The target was an NYN domain-containing protein from Arabidopsis, with the sequence: MTGDVKEGKISVLWDLTDFPVPEGRSIRAIVGSVLARKGYTGEISIKAYGETTNPYPPEDGFTFVHNSDKYWRLNRILVDICLWSLDSPAPYEGPATLMVVAKNIEERSEFVAVIQNLKASGYNTIFVVPDGYSPYGVPIPKVNLAWYWKSLLEGGEPIPDLELQGILLRVKQHETNVF

The starting design was a 71-residue minibinder: MDAEEIIEKIEELREEIKEYIEQDSTSEENNRELRELIKRLWKLIQELREEESDDDDPDEDEEERRRRRRR

Computed backbone of the complex, before any changes:
Amino acid sequence: MTGDVKEGKISVLWDLTDFPVPEGRSIRAIVGSVLARKGYTGEISIKAYGETTNPYPPEDGFTFVHNSDKYWRLNRILVDICLWSLDSPAPYEGPATLMVVAKNIEERSEFVAVIQNLKASGYNTIFVVPDGYSPYGVPIPKVNLAWYWKSLLEGGEPIPDLELQGILLRVKQHETNVF
Amino acid sequence: MDAEEIIEKIEELREEIKEYIEQDSTSEENNRELRELIKRLWKLIQELREEESDDDDPDEDEEERRRRRRR
Repeated sequence: MTGDVKEGKISVLWDLTDFPVPEGRSIRAIVGSVLARKGYTGEISIKAYGETTNPYPPEDGFTFVHNSDKYWRLNRILVDICLWSLDSPAPYEGPATLMVVAKNIEERSEFVAVIQNLKASGYNTIFVVPDGYSPYGVPIPKVNLAWYWKSLLEGGEPIPDLELQGILLRVKQHETNVF
Repeated sequence: MDAEEIIEKIEELREEIKEYIEQDSTSEENNRELRELIKRLWKLIQELREEESDDDDPDEDEEERRRRRRR
């Protein structure tokens, strides 16, 4: 692998109630292949959030957080992002990567501000767009890379850069970083 | 406020947030208070980064700064 390889550690924060993993599949398998193809080869740690008991066997680099309340899980995800940013290396030497797989992120101004600040500070930021997303609705946070949910599950390509920039332009016009 | 003072405030806030998380409460009041604590945490983190970056030698201090913040 040559060129733009990103070896910094990867943190995947995944709400399993929002984005259920098909039976017989694992979060690590789904994200590992697509991220490696895009040059993200660092160690992957996973924190999953959901309203039921942990469906997975114990695994190094995997934590499950259960709570039935959607807003509690969103708050917890944001706390985890903030604290993770303290522990992660500055972007100068192979910046860390954050992948957030949860719904309704774009509707929380503090959440959007944190994600966009991390990107502006040199972290690699990755988002997943749910099926049925409308570009005329609430814009997604400004991130480096995003997948439509179906494409992620199929091991496909991220949203092409030109298409992603079109979605992000609506964020620039209506929601500046006012945190 | 200097970096050491900011770090101390961050550690105090981490403990306060941890207490809210461990309560596992879903009340509207608990949710509102936790969101305010998160906003304060993020502001302190940004203040710390500004304080450490203005005159920094970027090659040596990164590990020591991370060590201080992980406590």

The site was a largely helical surface of the target, with a hydrophobic patch formed by Leu78, Val79, Cys82, Leu83, Leu86, Val114 and Leu118. The binder's second helix lay along it, presenting Leu34, Ile38, Leu41, Trp42 and Ile45, while the first helix added Arg14, Ile17 and Ile21. Polar contacts bordered the patch, including hydrogen bonds to target Asn67, Asn75, Asn117 and Tyr123. All structures and binding effects described here were computed, and none was tested by experiment.

## Variant 1: position 49

The replacement p.Arg49Leu was predicted to bind much more weakly than the starting design. Arg49, on the binder's second helix, had formed a hydrogen bond with target Tyr123, whereas leucine made no lasting contact. A shorter, nonpolar side chain apparently gave up a useful polar interaction without finding any packing in return. The starting design remained the running best.

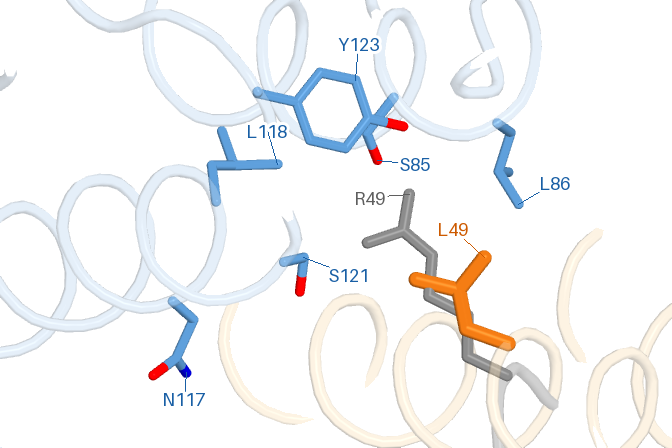
The site of p.Arg49Leu near target Ser85 and Tyr123, with the old side chain in gray, the new one in orange and target residues in blue. Each close-up shows one of several predicted models, with close polar atoms joined by dashes; the discussion ignores those that don't recur across predictions.

## Variant 2: positions 21, 35 and 49

With p.Ile21Leu/p.Arg35Ser/p.Arg49Leu, computed binding went down sharply. Leu21, in the first helix, kept isoleucine's contacts with target Arg76 and Val79 and added Trp72. Ser35, in the second, escaped the like charge of target Arg108 but gave up the salt bridge to Glu110. Leu49 again found no partner, and binder Asp24 lost its hydrogen bond to target Asn67. Since p.Arg49Leu was damaging alone, the other replacements could not be judged.

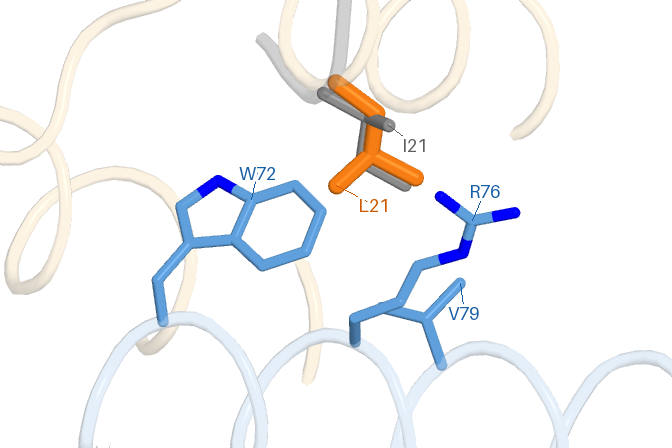
The replacement p.Ile21Leu beside target Trp72, Arg76 and Val79.

## Variant 3: positions 14, 49 and 69

The combination p.Arg14Met/p.Arg49Tyr/p.Arg69Tyr was predicted to bind far more weakly. Met14 packed against target Leu83 as arginine had, and Tyr49 formed hydrogen bonds to target Tyr123 and the Ser85 backbone. Tyr69, in the third helix, lost a marginal contact with target Leu86. The binder shifted: its Trp42 gained a hydrogen bond to target Asn117, while Asp24 and Leu41 lost their contacts with target Asn67 and Leu83, respectively. Keeping a bond to Tyr123 was evidently not sufficient.

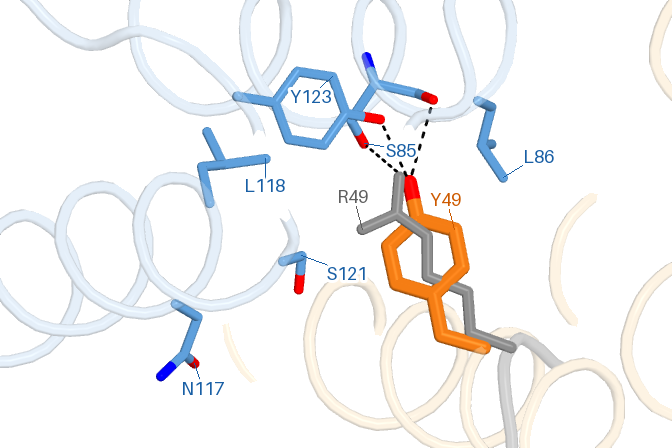
The replacement p.Arg49Tyr among target Ser85, Leu86 and Tyr123.

## Variant 4: position 70

Computed binding was essentially unchanged by p.Arg70Asn. Neither side chain at this third-helix position made steady contact with the target. The hydrogen bond from binder Gln46 to target Asn117 disappeared at no evident cost. The variant was not carried forward.

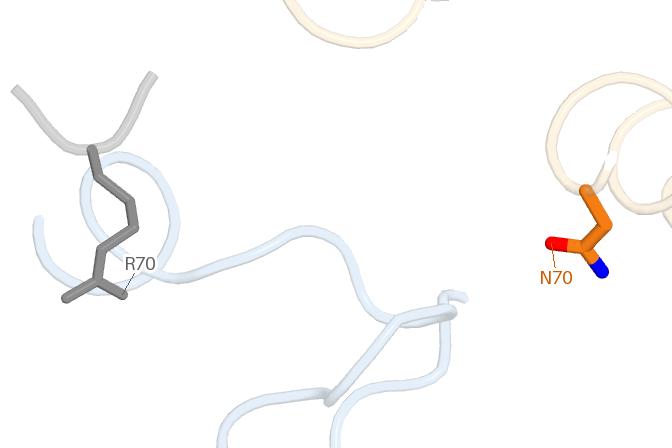
The replacement p.Arg70Asn, with the old binder laid onto the new pose and no target residue near enough to draw.

## Variant 5: positions 48, 49 and 66

For p.Leu48Lys/p.Arg49Glu/p.Arg66Gly, computed binding went down. Lys48 only grazed target Leu86, as leucine had, and position 66 made no stable contact before or after. Glu49 reversed the charge and traded the hydrogen bond to target Tyr123 for a faint contact with Ser121. That loss was a plausible cause, although it was not isolated here.

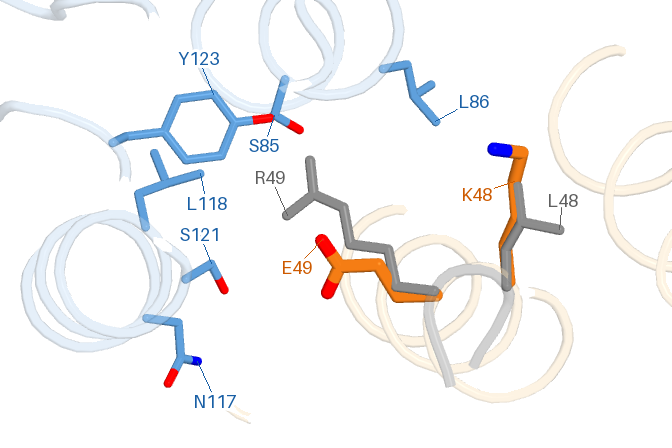
The replacements p.Arg49Glu and p.Leu48Lys near target Leu86, Ser121 and Tyr123.

## Variant 6: positions 31, 35 and 41

The variant p.Asn31Gln/p.Arg35Met/p.Leu41Glu was predicted to bind much more weakly and could not be placed reliably on the target. All three positions lay in the second helix. Asn31 had formed a hydrogen bond with target Asn75, Arg35 had paired with target Glu110, and Leu41 had rested on target Cys82 and Leu83. A carboxylate against that nonpolar surface would be costly, but the polar changes may also have contributed.

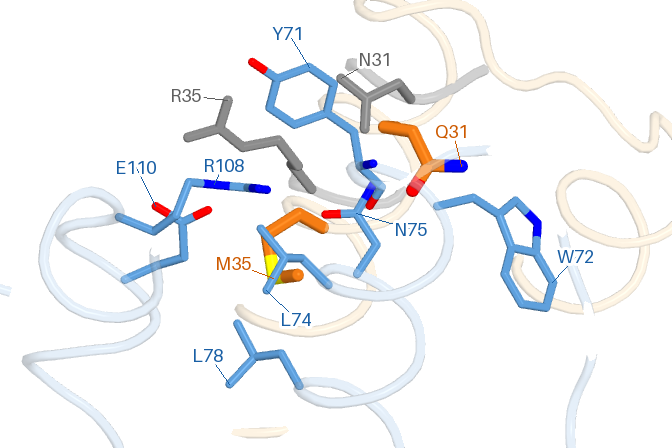
The replacements p.Arg35Met and p.Asn31Gln near target Asn75, Arg108 and Glu110, with the variant laid onto the earlier design's pose.

## Variant 7: position 41

With p.Leu41Ile, predicted binding stayed about the same. Leucine had packed against target Cys82 and Leu83, while isoleucine only brushed Leu83. The position therefore seemed to tolerate looser packing when the side chain remained hydrophobic. The running best kept leucine.

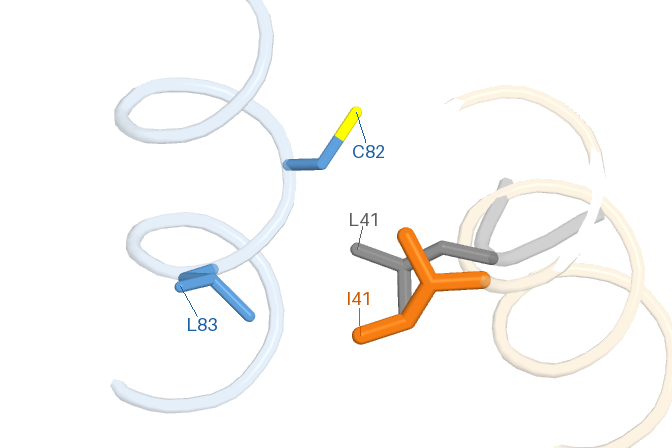
The replacement p.Leu41Ile beside target Cys82 and Leu83.

## Variant 8: positions 14, 45 and 62

Under p.Arg14Gln/p.Ile45Thr/p.Glu62Asp, computed binding fell steeply, and no dependable binding mode emerged. Arg14 had packed against target Leu83, and Ile45 against target Cys82 and Leu86; binder Glu62 had no regular partner. Threonine keeps isoleucine's branched shape but is smaller and carries a hydroxyl, which probably suited this hydrophobic spot poorly. Its effect could not be separated from the others.

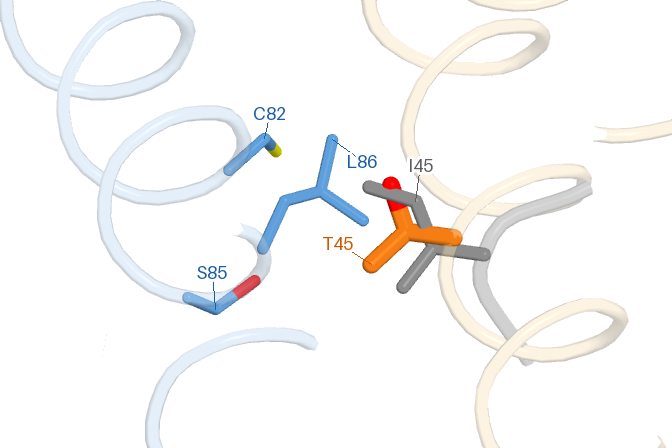
The replacement p.Ile45Thr near target Cys82, Ser85 and Leu86.

## Variant 9: positions 31, 49 and 70

The set p.Asn31Leu/p.Arg49Thr/p.Arg70Asn was predicted to bind more weakly. Leu31 packed against target Tyr71 and Trp72 and kept a hydrogen bond to Asn75 through its backbone, while binder Thr26 also reached Trp72. Thr49 lost contact with target Tyr123, and Asn70 remained unengaged. The loss at position 49 may have outweighed the added packing.

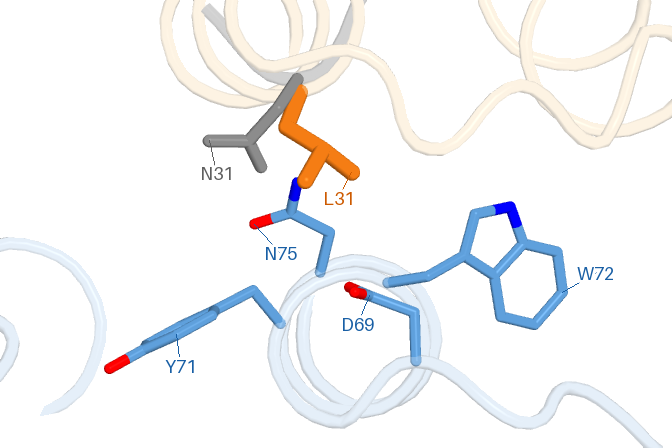
The replacement p.Asn31Leu near target Tyr71, Trp72 and Asn75.

## Variant 10: positions 17, 34 and 42

Computed binding went down greatly with p.Ile17Val/p.Leu34Arg/p.Trp42Phe. The shorter Val17 scarcely reached target Val79, whereas Arg34 added target Trp72 to leucine's contact with Asn75. Trp42 had spanned target Cys82, Val114, Asn117, Leu118 and Phe179, but phenylalanine met only Ala113 and Val114. The binder moved, bringing its Asn31 against target Tyr71 and its Ile38 against target Glu110, and the Gln46 bond to target Asn117 was lost. Reduced hydrophobic coverage was a likely contributor.

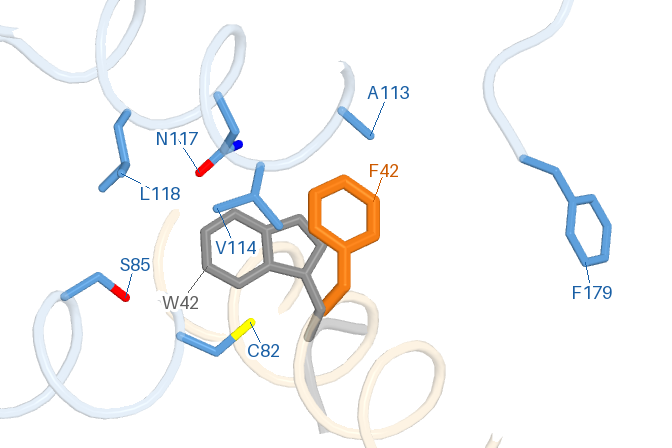
The replacement p.Trp42Phe among target Cys82, Ala113, Val114 and Leu118.

## Variant 11: positions 24, 34 and 41

The combination p.Asp24Ser/p.Leu34Phe/p.Leu41Arg was predicted to bind far more weakly, with no trustworthy placement. Previously, Asp24 in the binder's loop had bonded to target Asn67, Leu34 had packed against target Asn75, and Leu41 had covered target Cys82 and Leu83. As in variant 6, a charge at position 41 accompanied loss of the binding mode, suggesting, without isolating, a need for a nonpolar residue there.

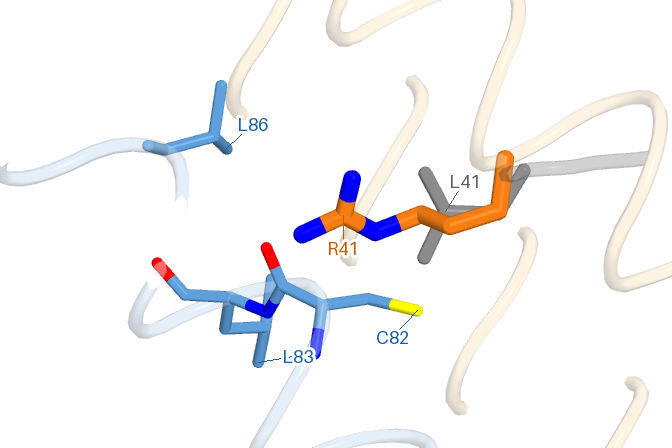
The replacement p.Leu41Arg beside target Cys82, Leu83 and Leu86.

## Variant 12: positions 42, 48 and 66

With p.Trp42Tyr/p.Leu48Met/p.Arg66His, computed binding dropped substantially. Met48 packed more fully against target Leu86 than leucine had, and His66 of the binder stayed out of contact. Tyr42, like phenylalanine before it, reached only target Ala113 and Val114. This repeated pattern suggested that a single aromatic ring could not cover the surface occupied by tryptophan's larger indole.

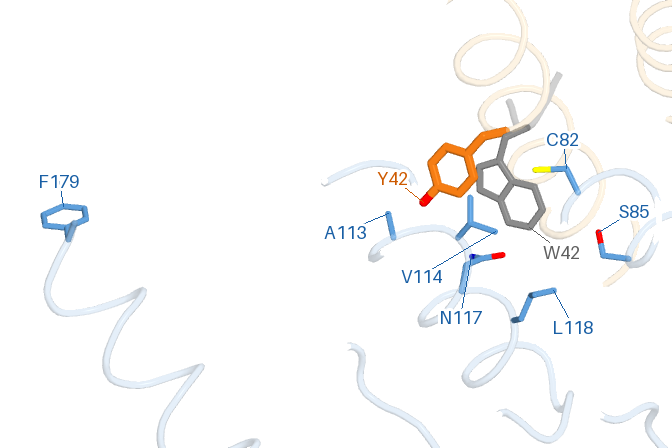
The replacement p.Trp42Tyr among target Cys82, Ala113, Val114 and Leu118.

## Variant 13: position 34

The replacement p.Leu34His was predicted to bind more weakly. Histidine packed against target Asn75 just as leucine had, and binder Gln23 gained a backbone hydrogen bond to target Trp72. These contacts did not explain the decline, although burying a more polar side chain may have carried a cost.

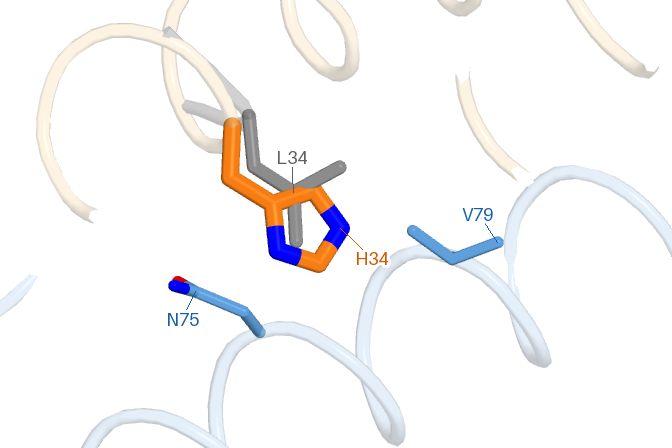
The replacement p.Leu34His beside target Asn75 and Val79.

## Variant 14: position 34

The replacement p.Leu34Trp was predicted to bind more tightly. Tryptophan retained the contact with target Asn75 and extended to Trp72. The binder shifted, and its Gln23, Asp24 and Thr26 formed backbone hydrogen bonds to target Trp72, Asn67 and Asp69, respectively, with Asp24 giving up its side-chain bond.

Arginine had also reached Trp72, in variant 10, and histidine had also brought the Gln23 bond. The advantage thus probably lay in the indole's broad, mostly nonpolar surface and the accompanying loop fit. This variant became the running best.

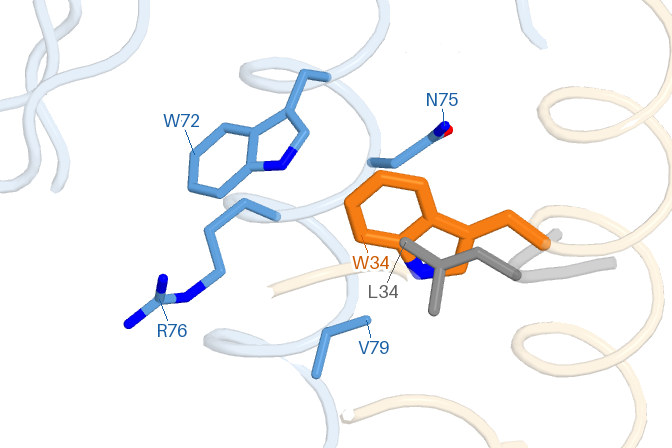
The replacement p.Leu34Trp among target Trp72, Asn75, Arg76 and Val79.

## Variant 15: positions 24, 25 and 26

Added to the Trp34 design, p.Asp24Gln/p.Ser25Asp/p.Thr26Ser made computed binding go up. In this loop between the first two helices, Gln24 exchanged the backbone bond to target Asn67 for a hydrogen bond to the target's His66 backbone and packing against Trp72. Asp25 grazed target Trp72, where serine had grazed Asp69. Ser26 packed against target Asp69 and Trp72, replacing threonine's backbone bond to Asp69 and contact with Tyr71.

Binder Asn31 gained a hydrogen bond to target Asp69 and packing against Trp72, and now bonded to Asn75 through its backbone. Binder Gln23 lost its bond to target Trp72, and Leu41 left target Cys82. Closer enclosure of Trp72 may explain the gain, though no single replacement could be credited. All three entered the running best.

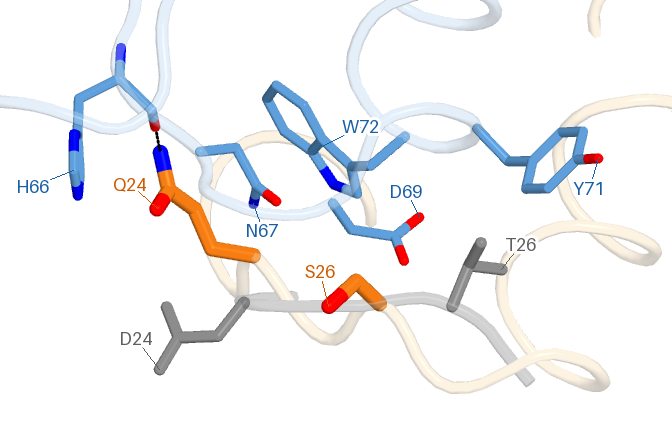
The replacements p.Thr26Ser and p.Asp24Gln near target His66, Asp69 and Trp72.

## Variant 16: position 66

Computed binding held roughly level with p.Arg66Lys. Arginine had made no steady contact from the third helix, and lysine, of the same charge, only skimmed target Asp87. The running best kept arginine.

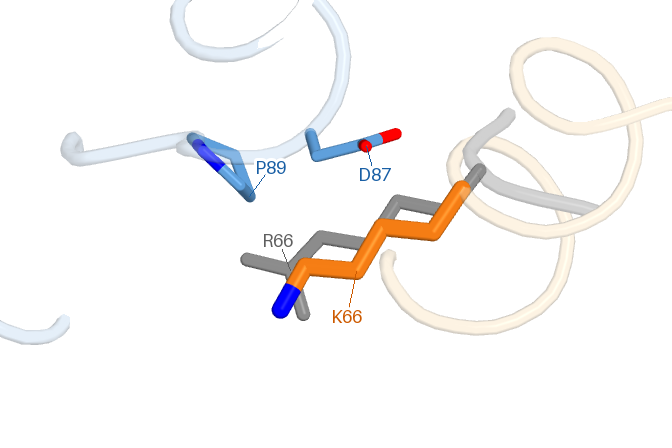
The replacement p.Arg66Lys near target Asp87 and Pro89.

## The resulting design

The best design overall was variant 15, carrying p.Asp24Gln/p.Ser25Asp/p.Thr26Ser/p.Leu34Trp. It was predicted to bind far more tightly than the starting design, with a confidently modeled interface.

Its sequence was: MDAEEIIEKIEELREEIKEYIEQQDSSEENNREWRELIKRLWKLIQELREEESDDDDPDEDEEERRRRRRR

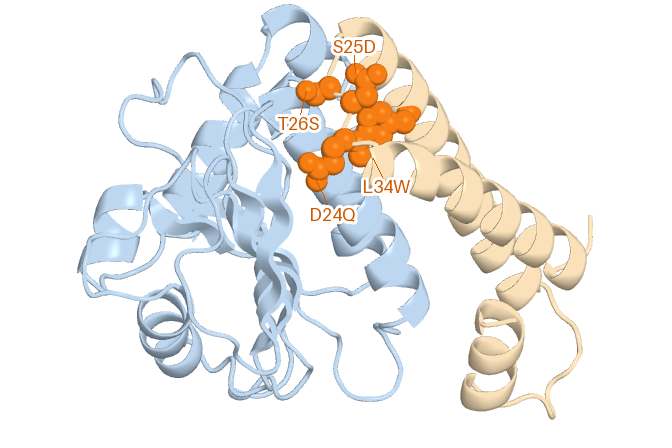
The whole final complex, with the target in pale blue, the binder in pale orange and side chains differing from the start as orange spheres.

## What the target wants from a binder

The predictions favored a hydrophobic second-helix face with tryptophans at positions 34 and 42. Binder Trp34 covered target Trp72, Asn75 and Arg76, while binder Trp42 covered target Cys82, Val114, Asn117 and Leu118. Binder Ile17, Ile38, Leu41 and Ile45 completed the packing along target Leu78, Val79, Cys82, Leu83 and Leu86, flanked by Arg14 and Ile21 of the first helix.

At the edges, the models favored arginine at binder position 49, finally bonded to target Ser85 and Tyr123, and a polar Gln24–Asp25–Ser26 loop that joined binder Asn31 around target Trp72 and Asp69. Binder Arg35 kept its salt bridge to target Glu110, although its value was never isolated. Positions 66 and 70 tolerated lysine and asparagine, respectively.

The clearest replacements to avoid were leucine at 49 and histidine at 34, each of which lowered predicted binding alone. Evidence from combined replacements also argued against other substitutes for Arg49, a charge at 41, a smaller ring at 42 and a small polar residue at 45.